The target is the molybdopterin synthase catalytic subunit from Alphaproteobacteria.

Target sequence: MKIIFQTGELNVEKMLESFTSKNRNSGAVISFLGKVRPLRNKKKIMSMDIEIYEEMALYQTKIAIRSLLKKFKIHDYLIMHRYGNLKPGEIIIFVVVASEHRKEGFTFIQDIVLYFKKKITFWKKENYAQSSKWLDVQN

Starting minibinder sequence: SEEEEEAEVEAIMEEVNALMPKIYKKHKKDESVRQSLEQIVQLLEQGKVREARKLARKLQARVEAQQ

The predicted pose of the binder on its target:
Amino acid sequence: MKIIFQTGELNVEKMLESFTSKNRNSGAVISFLGKVRPLRNKKKIMSMDIEIYEEMALYQTKIAIRSLLKKFKIHDYLIMHRYGNLKPGEIIIFVVVASEHRKEGFTFIQDIVLYFKKKITFWKKENYAQSSKWLDVQN
Amino acid sequence: SEEEEEAEVEAIMEEVNALMPKIYKKHKKDESVRQSLEQIVQLLEQGKVREARKLARKLQARVEAQQ
Repeated sequence: MKIIFQTGELNVEKMLESFTSKNRNSGAVISFLGKVRPLRNKKKIMSMDIEIYEEMALYQTKIAIRSLLKKFKIHDYLIMHRYGNLKPGEIIIFVVVASEHRKEGFTFIQDIVLYFKKKITFWKKENYAQSSKWLDVQN
Repeated sequence: SEEEEEAEVEAIMEEVNALMPKIYKKHKKDESVRQSLEQIVQLLEQGKVREARKLARKLQARVEAQQ
């Protein structure tokens, strides 16, 4: 069970393969990929900068997981979130969970993704060809 | 109780998280603010909830006073 924040690209294919192999006894493996979209309001995004305070983000994520694990029986999870400079189409977040049945796995992923969207403050700047804009903390 | 302490930890983290937009906008390179954030997390991990709350309140006062 790991939570990772990093600037480098995510090797999702290798991580998913390794995670699935580790959890052979799980009846369900469910994953989510969040990516940089190429457009906002019909304008082309050239890149995105994401800033975090890593220790704080890690602690908040641990609290959320602890709460969810009290409610749902999960066999394993891996959560990876990028920060730094990302290009359109690059993966921002990779979440994978292993559980005995699909229902608790789907719920766990939904709740974690919502937590990252609403509770963990990432500060994002979208860069356009001739301008840039820091987004509000709404995700 | 353990549930009451967890609720206090969550409340402290919500208060600190509410400051983060101002910190990113005006205090991004402020080393004292960064150290305060790290200390708050470290105190919470050590179970020193009262000390973490004190530090969070001091941070809030500092960040909000510099509007």

All the structures and binding effects described here are computed predictions rather than measurements.

What happens when the binder takes Met13Ser and Pro21Thr in its first helix, with Lys28His in the following loop? Predicted affinity decreases. In the starting design, Met13 rests against the target's Met56, Tyr59 and Gln60, Pro21 meets its Val137, and Lys28 forms a salt bridge with its Glu51. The variant cannot be placed reliably, so lost packing and charge pairing are only plausible causes. The starting design remains the parent sequence.

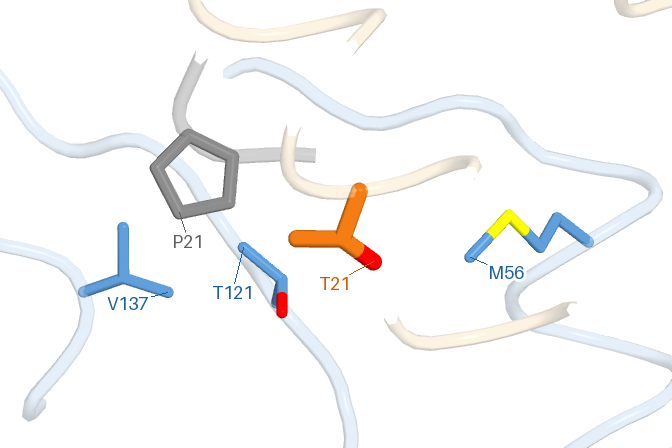
Pro21Thr overlaid on the parent pose near target Met56, Thr121 and Val137, with the old side chain gray, the new one orange and target residues blue. Each close-up shows one of several predicted models, with close polar atoms joined by dashes; the description keeps to bonds found in a majority of the models.

How does the binder fare with Asn17Tyr, His27Trp and Leu37Met? Its predicted affinity decreases. Asn17, in the first helix, hydrogen bonds to the target's Gln60 and the backbone of its Lys119 and Thr121. Leu37, in the second helix, leans on target Tyr53, which the loop's His27 only grazes. A bulky tyrosine may disrupt those hydrogen bonds, but the new pose is too uncertain to tell.

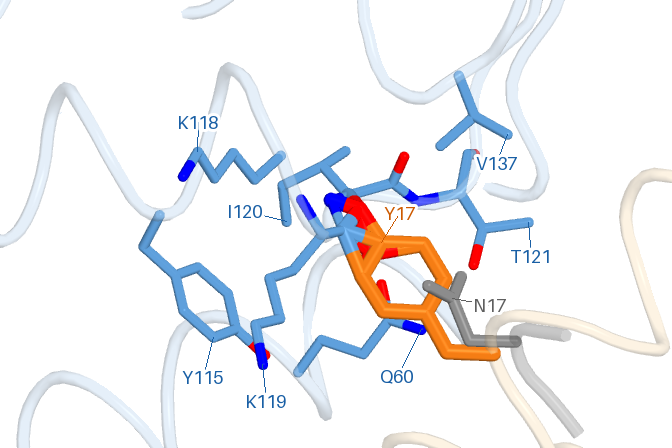
Asn17Tyr beside the target's Gln60, Lys119 and Thr121.

What about Tyr24Phe, Lys28Arg and Val41Ile? Predicted affinity increases, and all three enter the parent sequence. Late in the first helix, Phe24 gives up tyrosine's hydrogen bond to the backbone of target Tyr53 and settles against target Trp123 and Trp134. Arg28 keeps the bridge to target Glu51, lies against the same tryptophans and makes a backbone hydrogen bond with target Tyr53. In the second helix, Ile41 adds target Glu55 to valine's contacts with Met56 and Tyr59. Arginine's flat, charged tip suits aromatic rings, though no mutation can take sole credit.

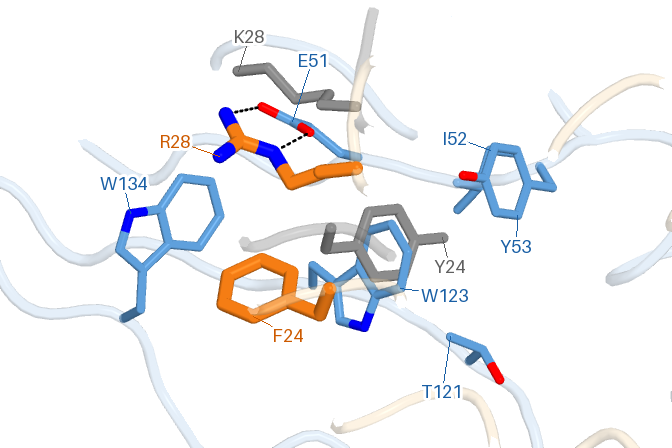
Tyr24Phe and Lys28Arg with the target's Glu51, Tyr53, Trp123 and Trp134.

What do Glu10Trp, Met13Val, Asn17Leu and Ile23Tyr do along the first helix? They bring a large decrease in predicted affinity. Glu10 had no stable partner and Ile23 only brushed the target. Valine, however, lacks the reach of Met13 toward target Met56, Tyr59 and Ile63, and leucine cannot replace Asn17's hydrogen bond to target Gln60. Without a dependable pose, these remain suspicions.

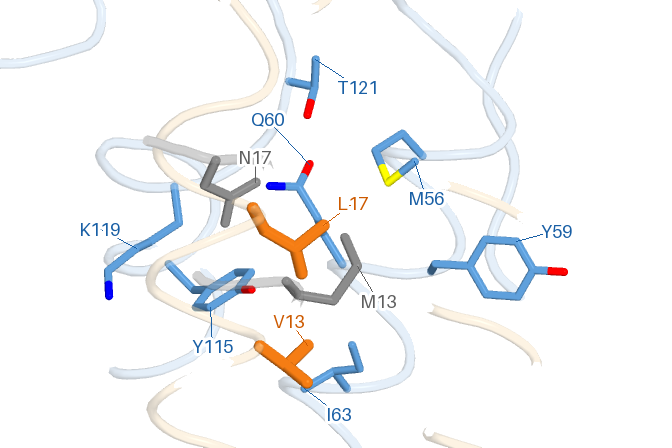
Asn17Leu and Met13Val near target Met56, Tyr59, Gln60 and Ile63.

How do Glu6Ile, Glu10Lys and Met13Glu play out on that same helix? Predicted affinity decreases sharply. Ile6 loses the salt bridge to target Lys70, and Lys10 finds no lasting contact. Glu13 hydrogen bonds to target Tyr59 but no longer covers its Met56 and Ile63, suggesting that a charge is a poor match for this greasy patch.

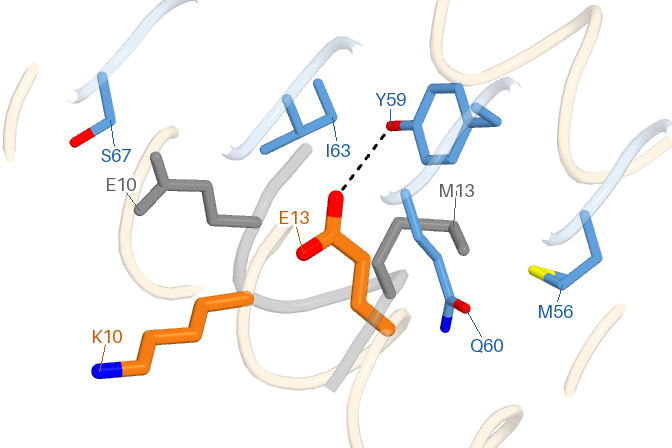
Met13Glu and Glu10Lys facing the target's Met56, Tyr59 and Ile63.

What comes of Glu14Asp, Asn17Gln and Leu in place of Glu at position 38 (Glu38Leu)? Predicted affinity increases, so the trio is carried forward. Asp14 bridges to target Lys119, which Glu14 no longer held steadily. Gln17 trades the bond with target Gln60 for one to the backbone of Lys118, and rests on Lys119. In the second helix, Leu38 still touches target Glu55 but removes a neighboring negative charge, probably easing repulsion.

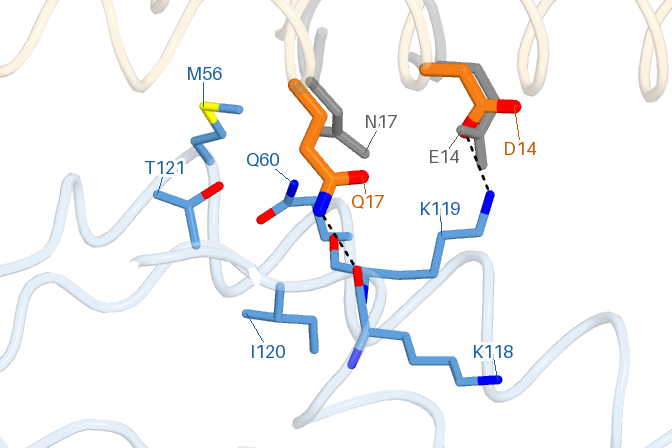
Asn17Gln and Glu14Asp with target Gln60, Lys118 and Lys119.

Does Glu3Asp alone, near the binder's N-terminus, make a difference? Predicted affinity is essentially unchanged, and the mutation is not kept. Asp3 forms a salt bridge with target Lys70 where Glu3 had no regular partner. The binder's Glu6 already pairs with that lysine, so another bridge may add little.

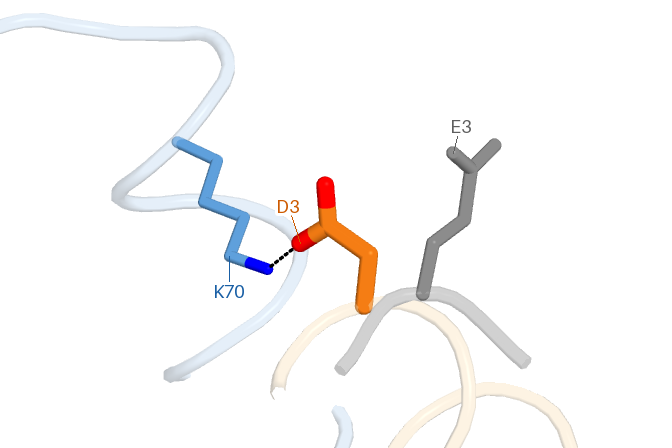
Glu3Asp next to the target's Lys70.

What is the effect of Glu10Phe, Lys26Asn, His27Asn and Lys54Glu? This round increases predicted affinity and supplies the new parent sequence. Phe10 lays its ring on target Ile63 and Ser67, which glutamate left unused, and the binder's Val9 also reaches Ile63. Asn26 and the third helix's Glu54 make no sustained contact, while Asn27 just skims target Tyr53. New hydrophobic packing is a reasonable explanation, although Glu10Phe is not tested alone.

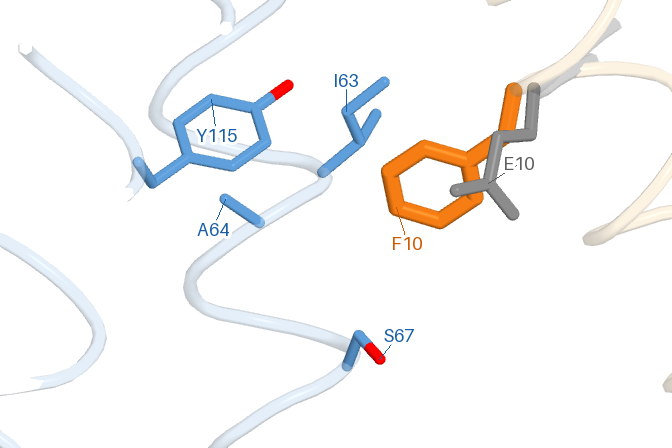
Glu10Phe beside target Ile63, Ala64, Ser67 and Tyr115.

Where do Phe10Glu, Phe24Ile and Leu38Asp lead? To a steep decrease in predicted affinity. Glu10 gains a bridge to target Lys119 but abandons Ile63, as do the binder's Val9 and Met13. Ile24 holds target Trp123 without Trp134, and Asp38 puts a negative charge back beside target Glu55. Both lost packing and repulsion may contribute.

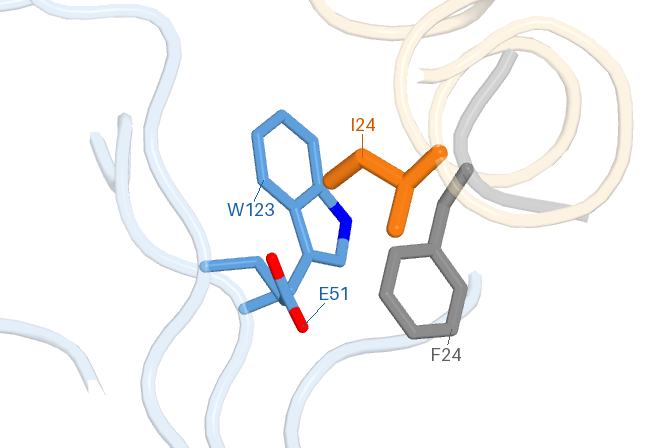
Phe24Ile near target Glu51 and Trp123, with the parent overlaid on the new pose.

What if the binder carries Asn27Gln and Lys29Gln in the loop, plus Leu38Ala and Leu44Gly in the second helix? Predicted affinity decreases greatly. The loop positions had little contact to lose. Ala38 lets go of target Glu55, however, and Gly44 hardly reaches target Tyr59, where leucine had rested. Glycine may also loosen the helix.

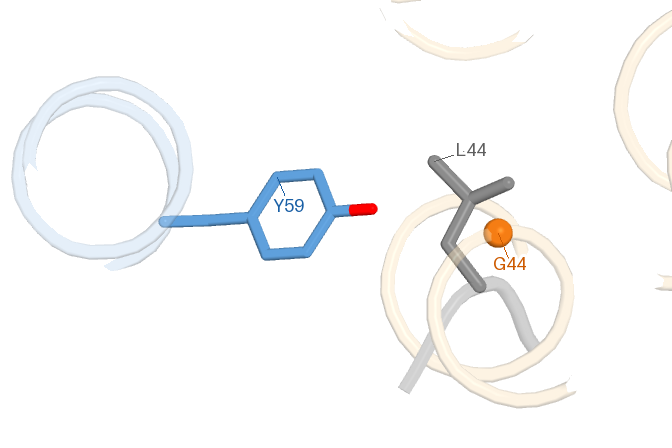
Leu44Gly opposite the target's Tyr59.

How does the combination of Glu6Val, Gln17Met, Phe24Trp and Glu45Met do? It decreases predicted affinity substantially. Valine cannot keep the bridge to target Lys70, and methionine is a poor substitute for Gln17, which in the current parent hydrogen bonds to target Gln60 and Thr121. Trp24 might crowd the target's tryptophans, while Met45 replaces a residue lying on target Tyr59. No trustworthy pose emerges to sort out these possibilities.

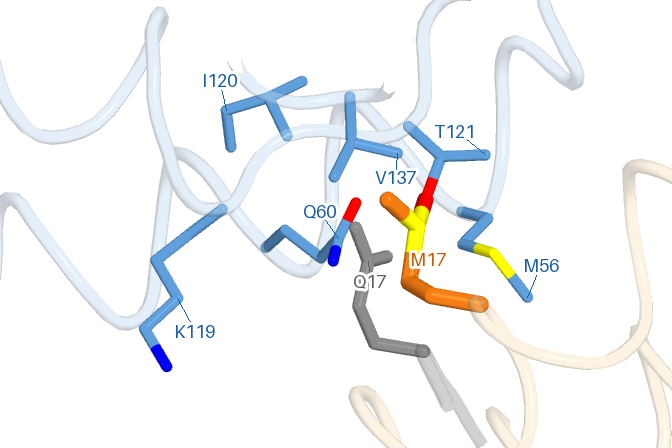
Gln17Met among target Met56, Gln60, Lys119 and Thr121.

What does Leu37Ile do on its own? Predicted affinity increases, and Ile37 joins the parent sequence. Leucine touched target Tyr53, whereas isoleucine touches both Tyr53 and Met56. The binder's Gln17 also gains packing on target Lys119, though Arg28 loses its backbone hydrogen bond with target Tyr53. Here the gain belongs to one mutation, probably because isoleucine's branching fits this hydrophobic surface more closely.

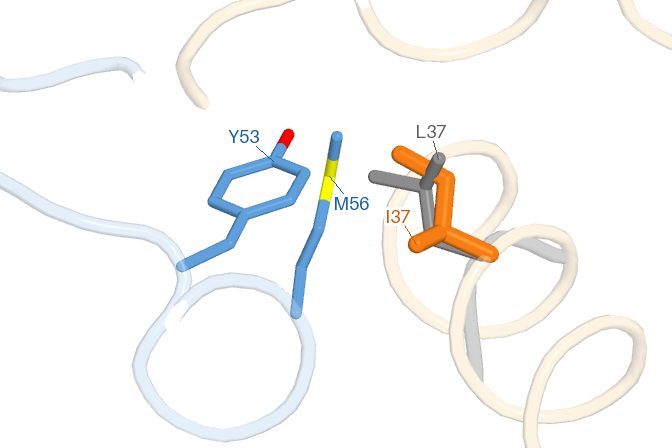
Leu37Ile with the target's Tyr53 and Met56.

And Val9Ala, Gln17Arg and Ile37Leu together? The result is a decrease in predicted affinity. Leu37 undoes the previous round and loses target Met56. Arg17 bonds to the backbone of target Lys119 in place of glutamine's links to Gln60 and Thr121, while Ala9 scarcely meets target Tyr59 and Ile63. The reversal at position 37 could explain the loss, leaving the other two mutations hard to judge.

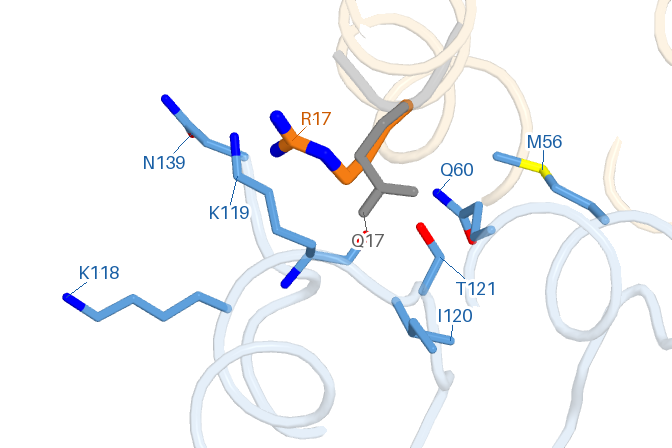
Gln17Arg near target Gln60, Lys119 and Thr121.

What follows from Glu6Met, Phe24Leu and Glu45Lys? Predicted affinity decreases markedly. Met6 swaps the bridge to target Lys70 for contact with Ile63, and Lys45 stays on target Tyr59 but cannot pair with Lys62. Leu24 retains target Trp123 while losing Trp134 and Val137, presumably because it lacks the ring's broad face.

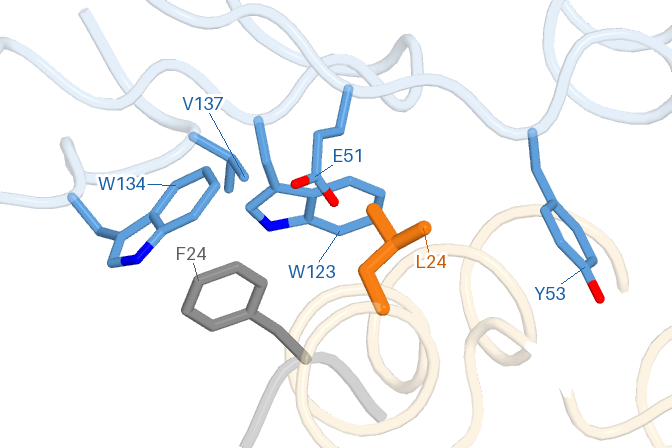
Phe24Leu alongside the target's Trp123, Trp134 and Val137.

How does the binder respond to Phe10Leu, Met20Tyr and Asp30Glu? With a large decrease in predicted affinity. Leu10 only grazes target Ile63, where phenylalanine covered Ile63, Ala64 and Ser67. In the first helix, Tyr20 keeps target Tyr53 and Trp123 but loses Met56 and Thr121, so flexible methionine may fit this junction better. Loop position 30 stays marginal with either acid.

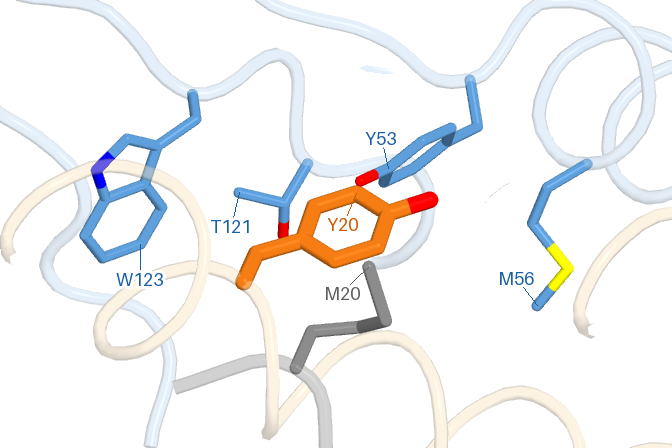
Met20Tyr amid target Tyr53, Met56, Thr121 and Trp123.

What about Phe24Leu with Arg28Phe and Asp30Glu? Predicted affinity decreases steeply. Leu24 again holds only target Trp123, and Glu30 has no persistent contact. Phe28 loses both arginine's bridge to target Glu51 and its contacts with Trp123 and Trp134. An aromatic ring, it seems, does not necessarily engage nearby tryptophans.

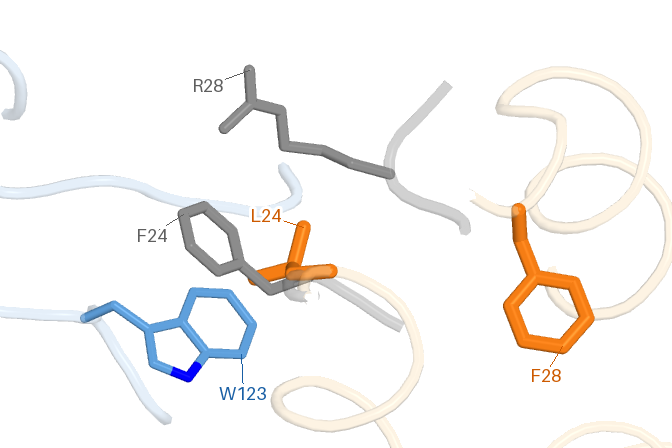
Phe24Leu and Arg28Phe near target Trp123, with the parent superimposed on the new pose.

What do Met13Leu, Phe24Leu and Arg34Ala produce? Predicted affinity decreases by a wide margin. Leu13 exchanges target Met56 for Gln60, and Ala34, in the second helix, keeps target Tyr53 but loses the bridge to Glu55. Leu24 once more misses target Trp134 and Val137. Its recurrence in large losses casts suspicion on it, though it never appears alone.

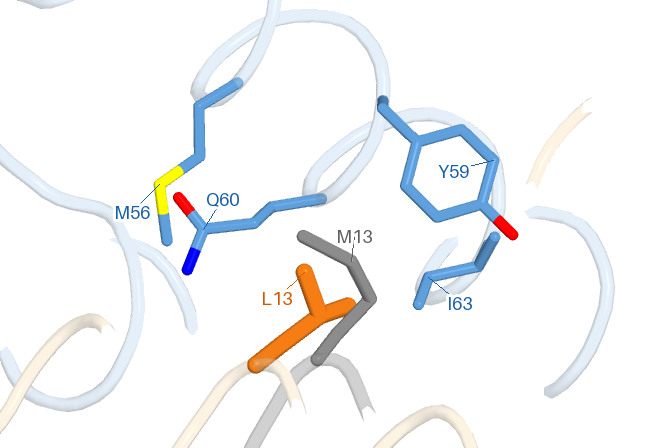
Met13Leu facing target Met56, Tyr59, Gln60 and Ile63.

How do Phe10Trp, Arg34Asn and Glu45Lys compare with the parent sequence? They decrease predicted affinity. Trp10 leaves target Ser67 and spreads onto Gln60, Tyr115 and Lys119. Asn34 hydrogen bonds to target Tyr53, and Lys45 takes over Arg34's bridge to target Glu55. Meanwhile, the bridges to target Lys62 and Lys70 disappear, along with Gln17's bond to target Gln60. These mixed changes do not clearly explain the result.

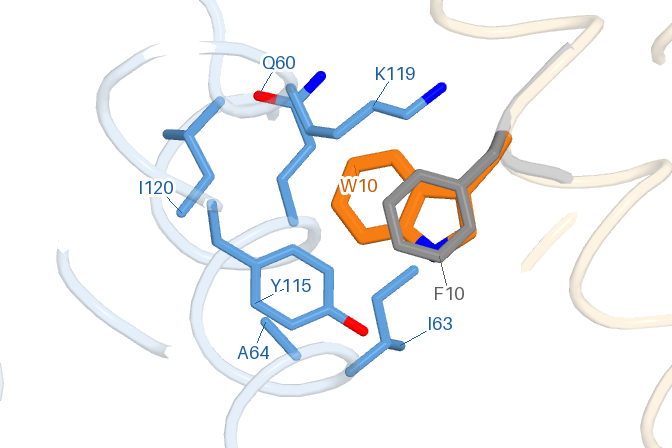
Phe10Trp near target Gln60, Ile63, Tyr115 and Lys119, with the parent laid over the new pose.

What happens with Glu3Asp, Glu6Leu and Val9Ala? Predicted affinity increases, and all three are kept. Leu6 nestles against target Ile63, Arg66 and Ser67, while Asp3 inherits Glu6's bridge to target Lys70. Ala9 makes lighter contact than valine, and the binder's Phe10 gains target Tyr115. Glu3Asp was neutral alone, but here it may preserve the charge pair while freeing position 6 for packing.

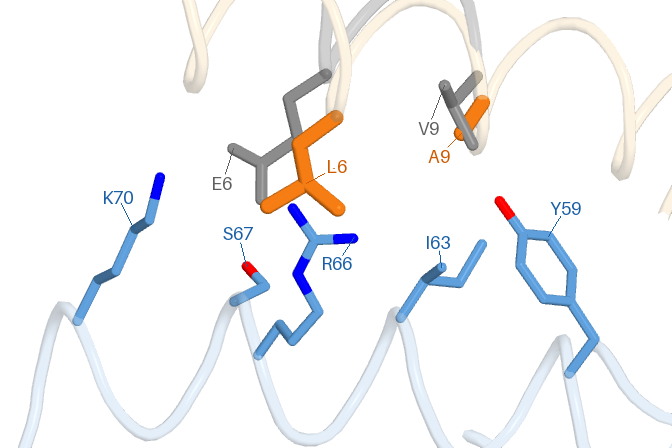
Glu6Leu and Val9Ala with target Tyr59, Ile63, Arg66, Ser67 and Lys70.

That round yields the best design overall, with predicted affinity far above that of the start.

Final sequence: SEDEELAEAFAIMDEVQALMPKIFKNNRKDESVRQSILQIIQLLEQGKVREARELARKLQARVEAQQ

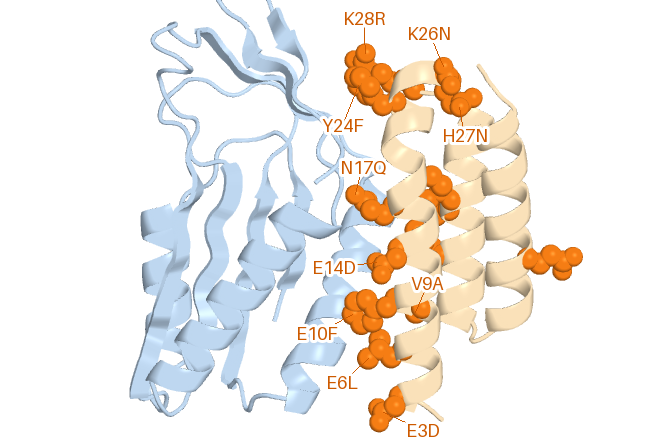
The whole final complex, with the target pale blue, the binder pale orange and side chains that differ from the start as orange spheres.

For this target, the predictions favor a hydrophobic face spread over two helices. The binder's Leu6 and Phe10 cover the area around target Ile63 and Ser67. Its flexible Met13 and Met20, with Val16, Ile37, Ile41 and Leu44, cover the stretch formed by target Tyr53, Met56 and Tyr59. Its Phe24 and Arg28 offer flat surfaces to target Trp123 and Trp134. Only the gain from Ile37 is isolated, so the other preferences rest on grouped mutations and modelled contacts.

Around that face, the predictions favor matched polar partners: binder Asp3 for target Lys70, Asp14 for Lys119, Gln17 for Thr121, Arg28 for Glu51 and Arg34 for Glu55, with an uncharged leucine at binder position 38. They argue against an acid at binder position 13 or 38, a hydrophobic residue at 17, glycine at 44, and replacing either methionine. At positions 10 and 24, they favor phenylalanine over both the aliphatic side chains tried and the larger tryptophan.